Interviewer: The target is ribonuclease HI from an unclassified Lactobacillus: MQLYTDAATTPANHQSAAGILLVEAGKQHQFKQVLPPSDNHTAEFLAAIAGFKLILDTYGPNQAVFFFTDSQVVAESVSKAYSKSFSVELKTLLHLQDQCQVVITRWIPESENHGAHQLAQQGLHLKA

The starting nanobody, numbered sequentially along its chain, is: QVQLVESGGGLVQAGGSLRLSCVVSGSVSSIFSIGWYRQAPGKQRELVAAIIVEVLISYVDSVKGRFTISKDNAKKTVYLQMNSLKPEDTADYFCNLELLSRDLGDVWGQGTQVTVSS

Modelled complex:
Amino acid sequence: MQLYTDAATTPANHQSAAGILLVEAGKQHQFKQVLPPSDNHTAEFLAAIAGFKLILDTYGPNQAVFFFTDSQVVAESVSKAYSKSFSVELKTLLHLQDQCQVVITRWIPESENHGAHQLAQQGLHLKA
Amino acid sequence: QVQLVESGGGLVQAGGSLRLSCVVSGSVSSIFSIGWYRQAPGKQRELVAAIIVEVLISYVDSVKGRFTISKDNAKKTVYLQMNSLKPEDTADYFCNLELLSRDLGDVWGQGTQVTVSS
């Protein structure tokens, strides 16, 4: 299955939301998740965490997942299994990924993440 | 079904402390976050503190350093320790449980009133 995540954060008050797009058996499943107030990078980690928790809770362990994010911080942190600034967030994300059969994490440009981006923007306005 | 029952509210003088409790009962599956919101008269409900996926903790700026959220999994209870209380903290405090679901997953308690006198 394919997982796309993105986050949206309002700079003034750090209001945050996640967009989650799951493609499974050729079908799209769209989710909006309000997040606690977060800075931009933290919110991207929370969006990824929400996406993997959703997979595990809905489909169970041992799923093969292609994970797409437009966050360089998330993608690089996962690739290195290390983050100085986001060690707790990364550890949480890696723990969820380890329950999957296999995860391939790929960075994509924002222009290729429209679905998750729109969902994050919609989620942001639920709490405005 | 899932139920949230808050307790620990009351009247306290400024500078005082209270500890709120939220007991979770029933069958719960896909918890994303659990936390506390508050609503003062004539204002919108706002987040106070949350525990996200059991490990990540967030606070609204106005309570940082004064309030502490914690959880006791054995008792299925979430706590809000409120120290150095101010009149501005006067509100109804609600426990909230956010579920990961296609359908609406929010569960709310009935609320507990906190009144801080000057």
């Amino acid at each position: 299955m394919q997982l796309y995540t993105d986050a949206a954060t309002t700079p003034a008050n750090h209001q945050s939301a996640a967009g989650i797009l799951l493609v499974e058996a050729g079908k799209q499943h769209q989710f909006k998740q309000v997040l606690p107030p977060s800075d931009n990078h933290t919110a991207e980690f929370l969006a990824a965490i929400a996406g993997f928790k959703l997979i595990l809770d809905t489909y169970g362990p041992n799923q093969a997942v292609f994970f797409f994010t437009d966050s360089q911080v998330v993608a690089e942190s996962v690739s290195k299994a290390y983050s100085k600034s986001f060690s707790v967030e990364l550890k949480t994300l890696l723990h969820l990924q380890d329950q999957c059969q296999v995860v391939i994490t790929r960075w994509i440009p924002e222009s290729e993440n429209h679905g998750a981006h729109q969902l994050a923007q919609q989620g942001l306005h639920l709490k405005a | 079904q899932v139920q949230l029952v808050e307790s620990g509210g009351g009247l306290v003088q400024a500078g005082g402390s209270l500890r709120l409790s939220c007991v979770v009962s029933g069958s719960v599956s896909s918890i994303f976050s659990i936390g506390w919101y508050r609503q003062a008269p004539g204002k919108q409900r706002e987040l106070v503190a949350a525990i996200i996926v059991e490990v990540l903790i967030s606070y609204v700026d106005s309570v940082k350093g004064r309030f502490t959220i914690s959880k006791d999994n054995a008792k299925k209870t979430v706590y809000l320790q409120m120290n150095s209380l101010k009149p501005e903290d006067t509100a109804d405090y609600f426990c909230n449980l956010e579920l990961l679901s296609r359908d609406l997953g929010d569960v709310w308690g009935q609320g507990t009133q906190v009144t801080v006198s000057s």

Designer: All the structures and binding effects here are predicted by computation, not measured.

Interviewer: The first step makes two replacements in the binder, I52F in CDR2 and L100N in CDR3. What happens?

Designer: Ile52 rests against the target's Pro36 and Leu46, and Leu100 against its Gln33 and Lys53. The pair is predicted to destabilize the complex, and no reliable binding arrangement emerges. The ring may crowd its site, or asparagine may give up nonpolar contact, but the effects can't be separated.

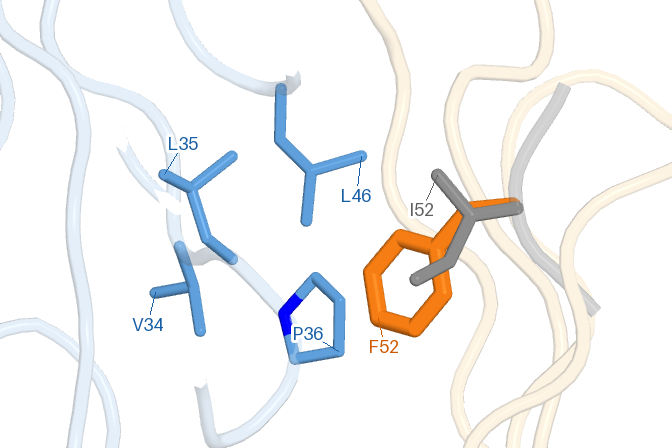
I52F near target Val34, Leu35, Pro36 and Leu46, with the old side chain gray, the new one orange and target residues blue. Each close-up shows one of several predicted models, with close polar atoms joined by dashes; the discussion ignores those that don't recur across predictions.

Interviewer: What about S29K in CDR1 with E98Y in CDR3?

Designer: Ser29 has no lasting contact, and Glu98 just grazes the target's Gln33. Predicted stability is about the same, so the starting design stays. Tyr98 lies against target Val34, apparently for little net gain, and Lys29 finds no steady partner.

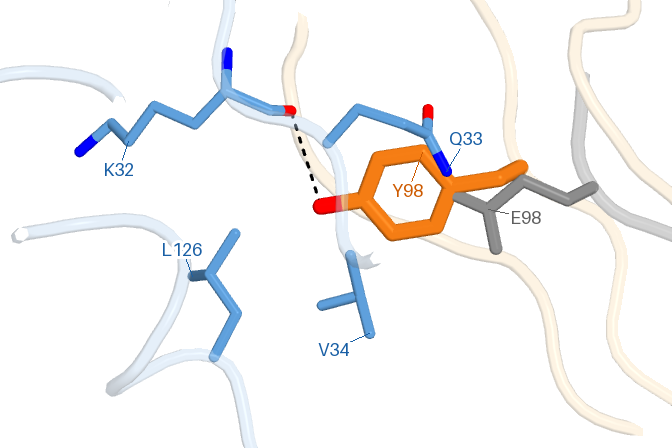
E98Y beside target Lys32, Gln33, Val34 and Leu126.

Interviewer: And F32Y, in CDR1?

Designer: The binder's Phe32 sits among target Gln33, Leu35 and Ala50. With tyrosine there, the nanobody is expected to be a weaker binder, and its placement becomes uncertain. The added hydroxyl may lack room or a hydrogen-bond partner.

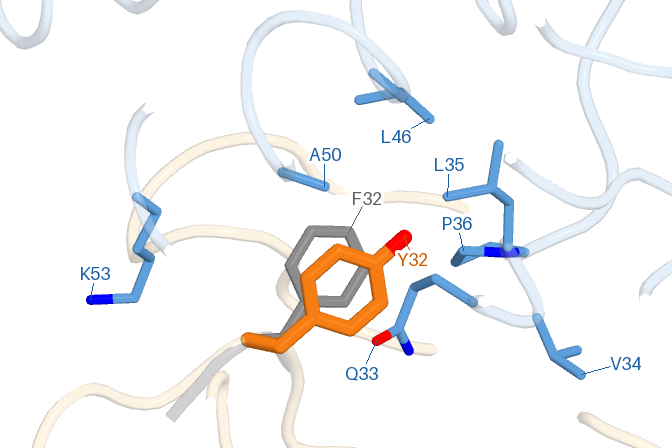
F32Y laid onto the earlier design's pose, near target Gln33, Leu35 and Ala50.

Interviewer: R102D reverses a charge in CDR3. How does it fare?

Designer: Arg102 leans on the target's Phe31. The replacement is predicted to stabilize the complex, giving a new best design so far. Asp102 has no steady contact itself, but the binder's Asp106 gains a salt bridge to target Lys127. The benefit may be indirect, through a loop that settles differently or better suits the target's lysines.

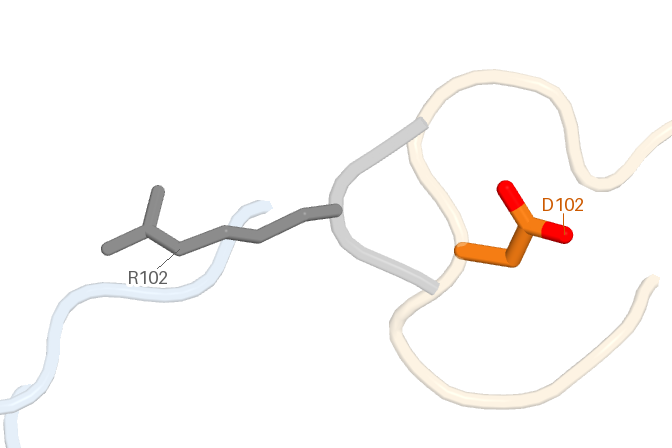
R102D, with the old binder laid onto the new pose and no target residue close enough to draw.

Interviewer: With Asp102 in place, what does F32L do?

Designer: Phe32 still meets target Gln33, Leu35 and Ala50. Leucine is predicted to destabilize the complex greatly, leaving no trustworthy pose. It is hydrophobic too, so the ring's size and flat shape probably matter.

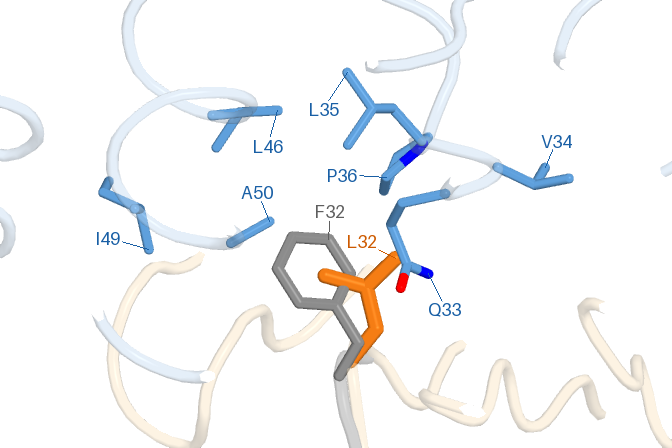
F32L laid onto the earlier design's pose, near target Gln33, Leu35 and Ala50.

Interviewer: And F32Y, now alongside Asp102?

Designer: The original ring has those same three neighbors. This variant is expected to be a much weaker binder than the best design so far. It cannot be placed reliably, which suggests that the CDR3 change does nothing to accommodate the hydroxyl.

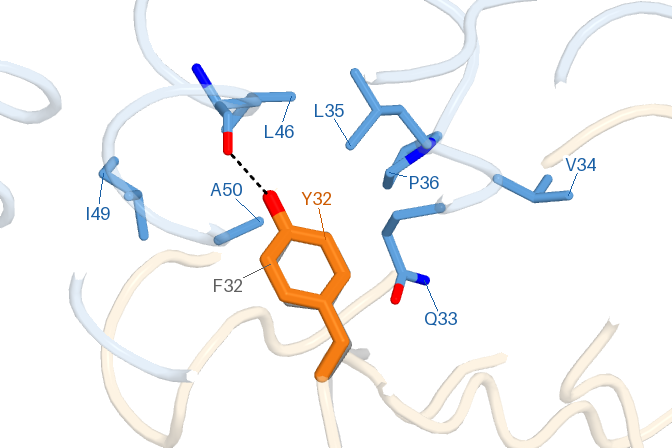
F32Y among target Gln33, Leu35, Ile49 and Ala50.

Interviewer: Suppose F32Y comes with L56I in CDR2?

Designer: Besides Phe32's site, this involves Leu56, which lies on Val88 and Glu89 in a target helix. A large destabilization is predicted, with no dependable contacts to read. Tyrosine alone already causes a large loss, so we learn little about isoleucine.

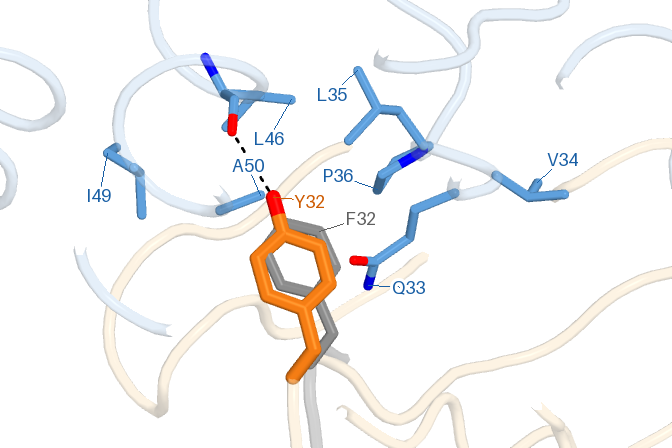
F32Y from the paired replacement, with target Gln33, Leu35 and Ala50.

Interviewer: How about F32M with L100H?

Designer: Phe32 is in its usual site, and Leu100 now touches target Ala50, Lys53 and Leu54, so both reach the same helix. Together the replacements are predicted to destabilize the complex severely. The pose is unresolved. Flexible methionine may be a poor stand-in for the ring, or histidine too polar for leucine's place, or both.

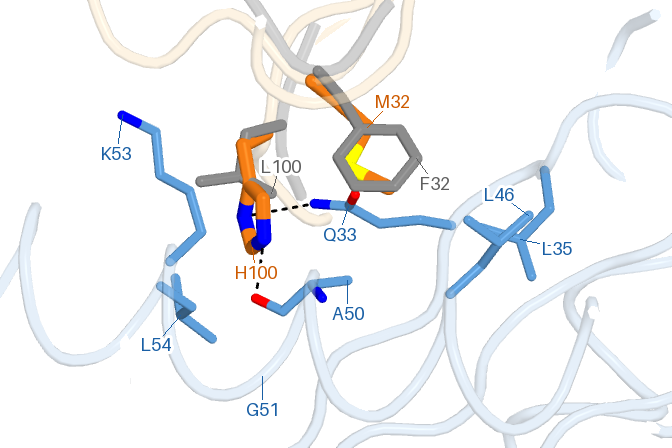
F32M and L100H near target Gln33, Leu35, Ala50, Lys53 and Leu54.

Interviewer: What does F32I give?

Designer: It removes the ring from between target Gln33, Leu35 and Ala50. A much weaker binder is expected, with no settled position on the target. Like leucine, isoleucine probably cannot reproduce the ring's broad contact.

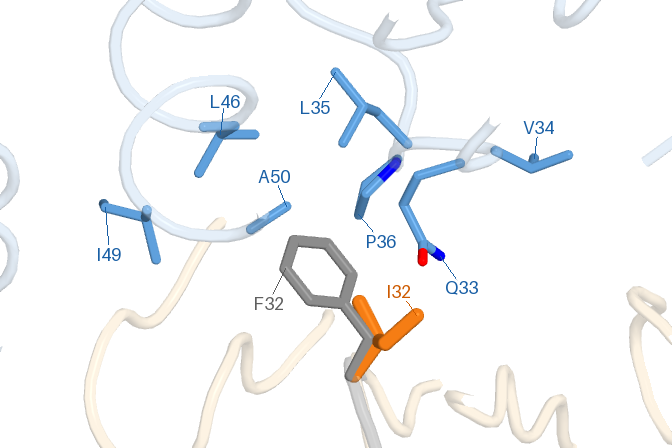
F32I laid onto the earlier design's pose, near target Gln33, Leu35 and Ala50.

Interviewer: And S33I, one residue along the binder?

Designer: Ser33 only brushes the target's Pro36. Isoleucine is predicted to destabilize the complex. Its contacts are uncertain, and so light an original touch doesn't explain the loss, though a branched side chain may simply not fit.

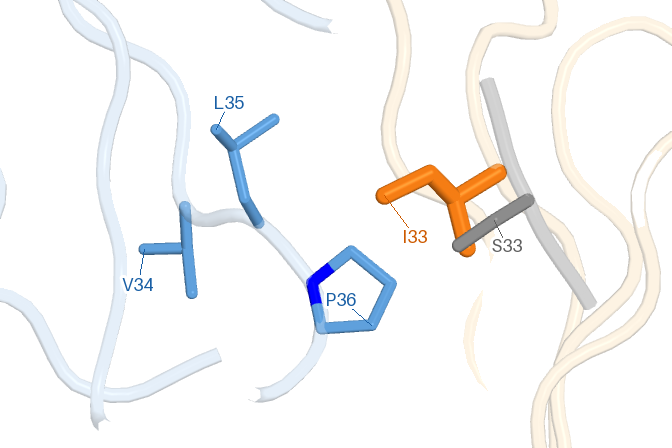
S33I beside target Val34, Leu35 and Pro36.

Interviewer: What comes of L56N?

Designer: Leu56 covers target Val88 and Glu89. The asparagine variant is expected to be a weaker binder, and it has no convincing pose. A shorter, polar side chain is probably a poor match for valine and the carbon stem of glutamate.

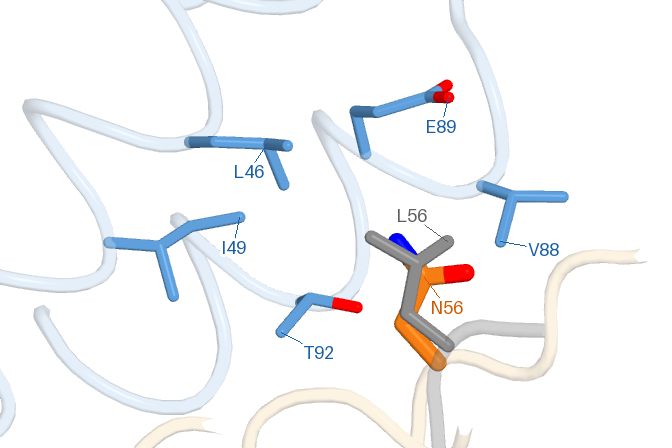
L56N near target Leu46, Val88, Glu89 and Thr92.

Interviewer: And L56F together with L99S in CDR3?

Designer: Leu56 has those same partners, while Leu99 makes a backbone hydrogen bond to target Gln33. This step is predicted to destabilize the complex, leaving the new contacts unclear. Phenylalanine may be too bulky, or serine may loosen the loop that presents that backbone. Neither is tested alone.

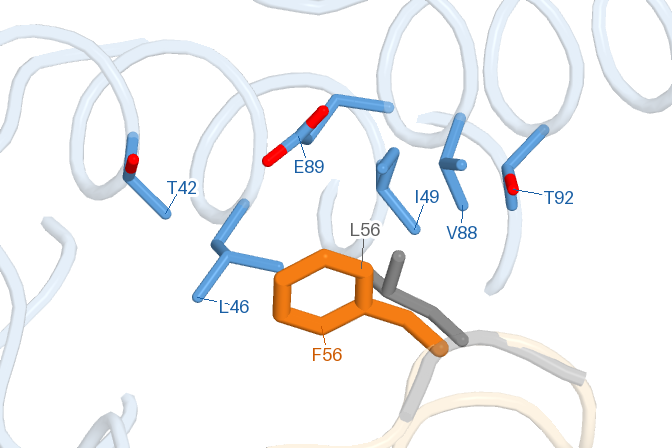
L56F near target Thr42, Leu46, Val88 and Glu89.

Interviewer: What about V53D in CDR2?

Designer: Val53 nestles against target Ile49 and Lys53. Aspartate is predicted to destabilize the complex sharply, and no clear arrangement results. A nearby lysine doesn't guarantee a salt bridge. Valine probably uses the nonpolar part of that side chain, and burying a charge beside isoleucine would be costly.

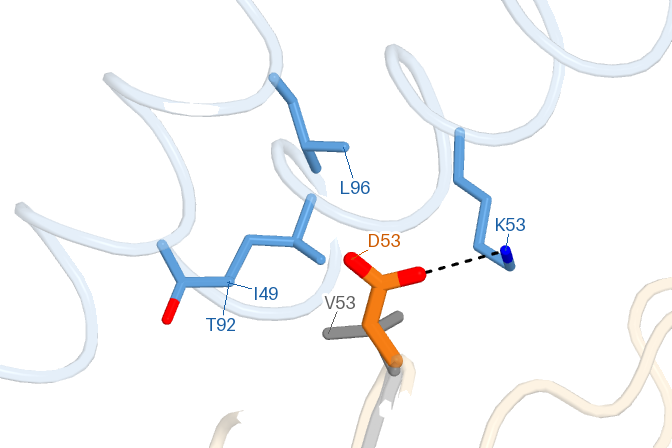
V53D beside target Ile49, Lys53, Thr92 and Leu96.

Interviewer: How does L100R turn out?

Designer: Leu100 rests on target Ala50, Lys53 and Leu54. With arginine, a far weaker binder is expected, one that can't be positioned with confidence. A long, positive side chain probably suits neither the nonpolar patch nor the lysine.

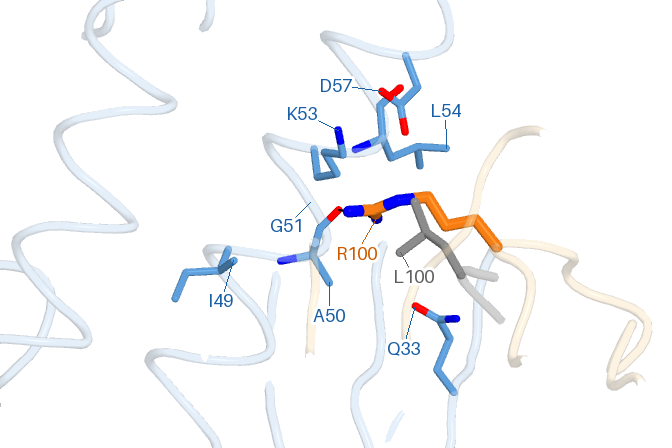
L100R near target Ala50, Lys53, Leu54 and Asp57.

Interviewer: And L56M?

Designer: Leu56 contacts target Val88 and Glu89. Methionine is predicted to stabilize the complex, and it joins Asp102 in the best design so far. It keeps both contacts and also reaches target Leu46 and Thr92. Its unbranched, flexible chain probably follows this surface better than leucine does, while staying nonpolar.

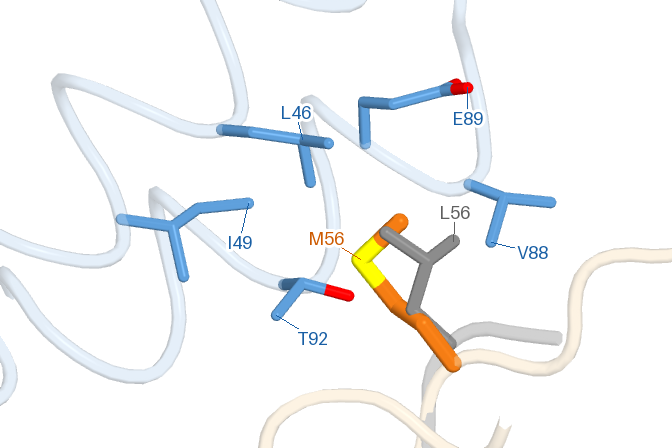
L56M among target Leu46, Val88, Glu89 and Thr92.

Interviewer: On that design, what do S33D and S101L do?

Designer: Ser33 lightly touches target Pro36. Ser101, in CDR3, sits against target Phe31 and hydrogen-bonds through its backbone to target Gln33. The prediction is a strongly destabilized complex with no reliable geometry. Either a new charge or added bulk could be responsible.

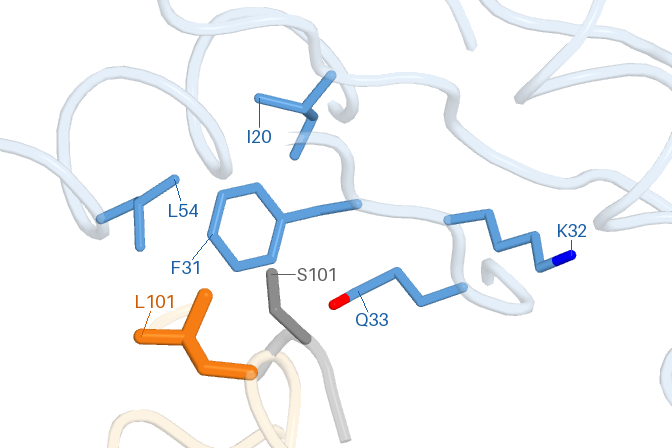
S101L near target Ile20, Phe31, Gln33 and Leu54.

Interviewer: What happens with E98Q?

Designer: In the best design so far, Glu98 lies against target Val34 and forms a salt bridge with target Lys127. The glutamine variant is expected to be a much stronger binder and is carried forward. Gln98 loses the salt bridge but touches both Val34 and Leu35 on the target, and hydrogen-bonds to the Leu35 backbone. Its amide can donate a hydrogen bond, as charged glutamate cannot, and that may outweigh the lost ion pair.

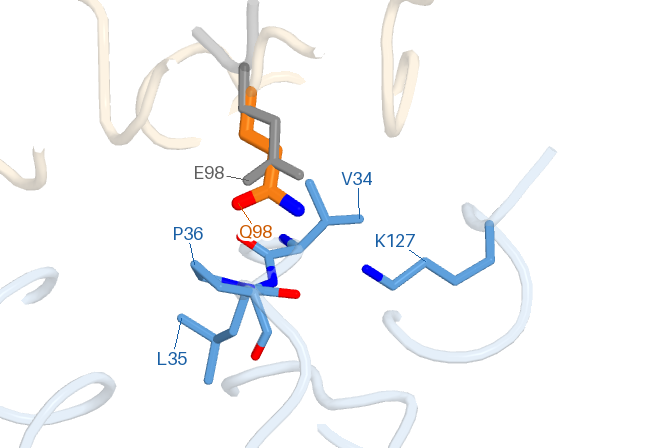
E98Q beside target Val34, Leu35, Pro36 and Lys127.

Interviewer: And S58K in CDR2 with D103N in CDR3?

Designer: Ser58 has no steady partner, and Asp103 only skims target Lys32 and Leu126. The pair is predicted to stabilize the complex, and both are kept. Lys58 just reaches target Thr42. Asn103 settles against target Lys32 and hydrogen-bonds to its backbone through both main chain and side chain, while the binder's Ser101 gains a hydrogen bond to target Gln33. The stretch around Asn103 looks better anchored, but neither replacement can be credited alone.

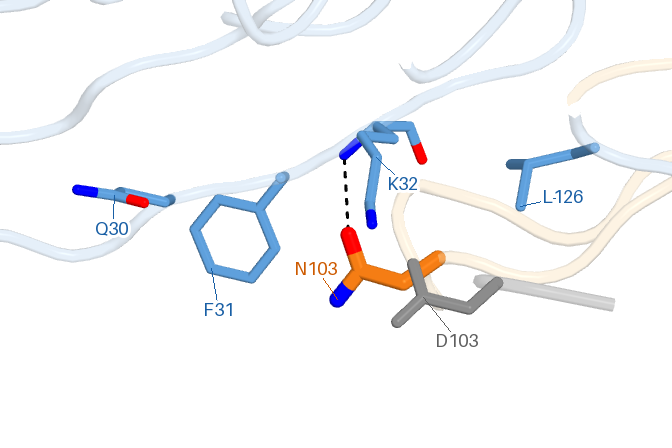
D103N near target Gln30, Phe31, Lys32 and Leu126.

Interviewer: Which design is best overall?

Designer: The one carrying L56M, S58K, E98Q, R102D and D103N. It is expected to be a much stronger binder than the starting nanobody, and its interface is predicted with confidence. Its sequence is: QVQLVESGGGLVQAGGSLRLSCVVSGSVSSIFSIGWYRQAPGKQRELVAAIIVEVMIKYVDSVKGRFTISKDNAKKTVYLQMNSLKPEDTADYFCNLQLLSDNLGDVWGQGTQVTVSS

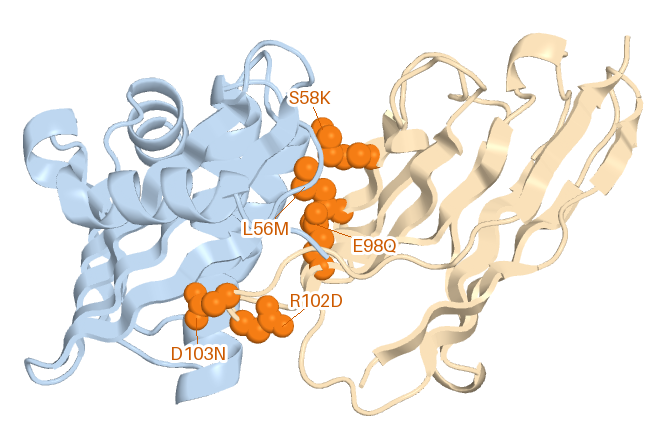
The whole final complex, with the target pale blue, the binder pale orange and side chains that differ from the start as orange spheres.

Interviewer: So what does this target want from a binder?

Designer: The predictions favor closely fitted nonpolar side chains over the target's helices and the adjoining loop. The binder's Phe32 belongs against target Gln33, Leu35 and Ala50, where tyrosine, leucine and isoleucine all fall short. Ile52, Val53 and Leu100 cover the target helix from Leu46 to Asp57, and a flexible methionine at 56 spans target Leu46, Val88 and Glu89. Around them, the binder's Ser30 hydrogen-bonds to target Asp57, and its framework residues Tyr37 and Leu47 rest on target Pro37.

Along the target's Lys32 to Leu35 stretch, the predictions favor hydrogen bonds from CDR3. These come from glutamine at 98, the backbone of Leu99, a small serine at 101 and asparagine at 103, though that asparagine is supported only together with Lys58. Aspartate is preferred to arginine at 102, even without direct contact.

They argue against aspartate at binder position 53, arginine at 100, asparagine at 56 and a bulky isoleucine at 33. In short, they favor keeping charge off the nonpolar patches and placing neutral amides where the target's backbone is within reach.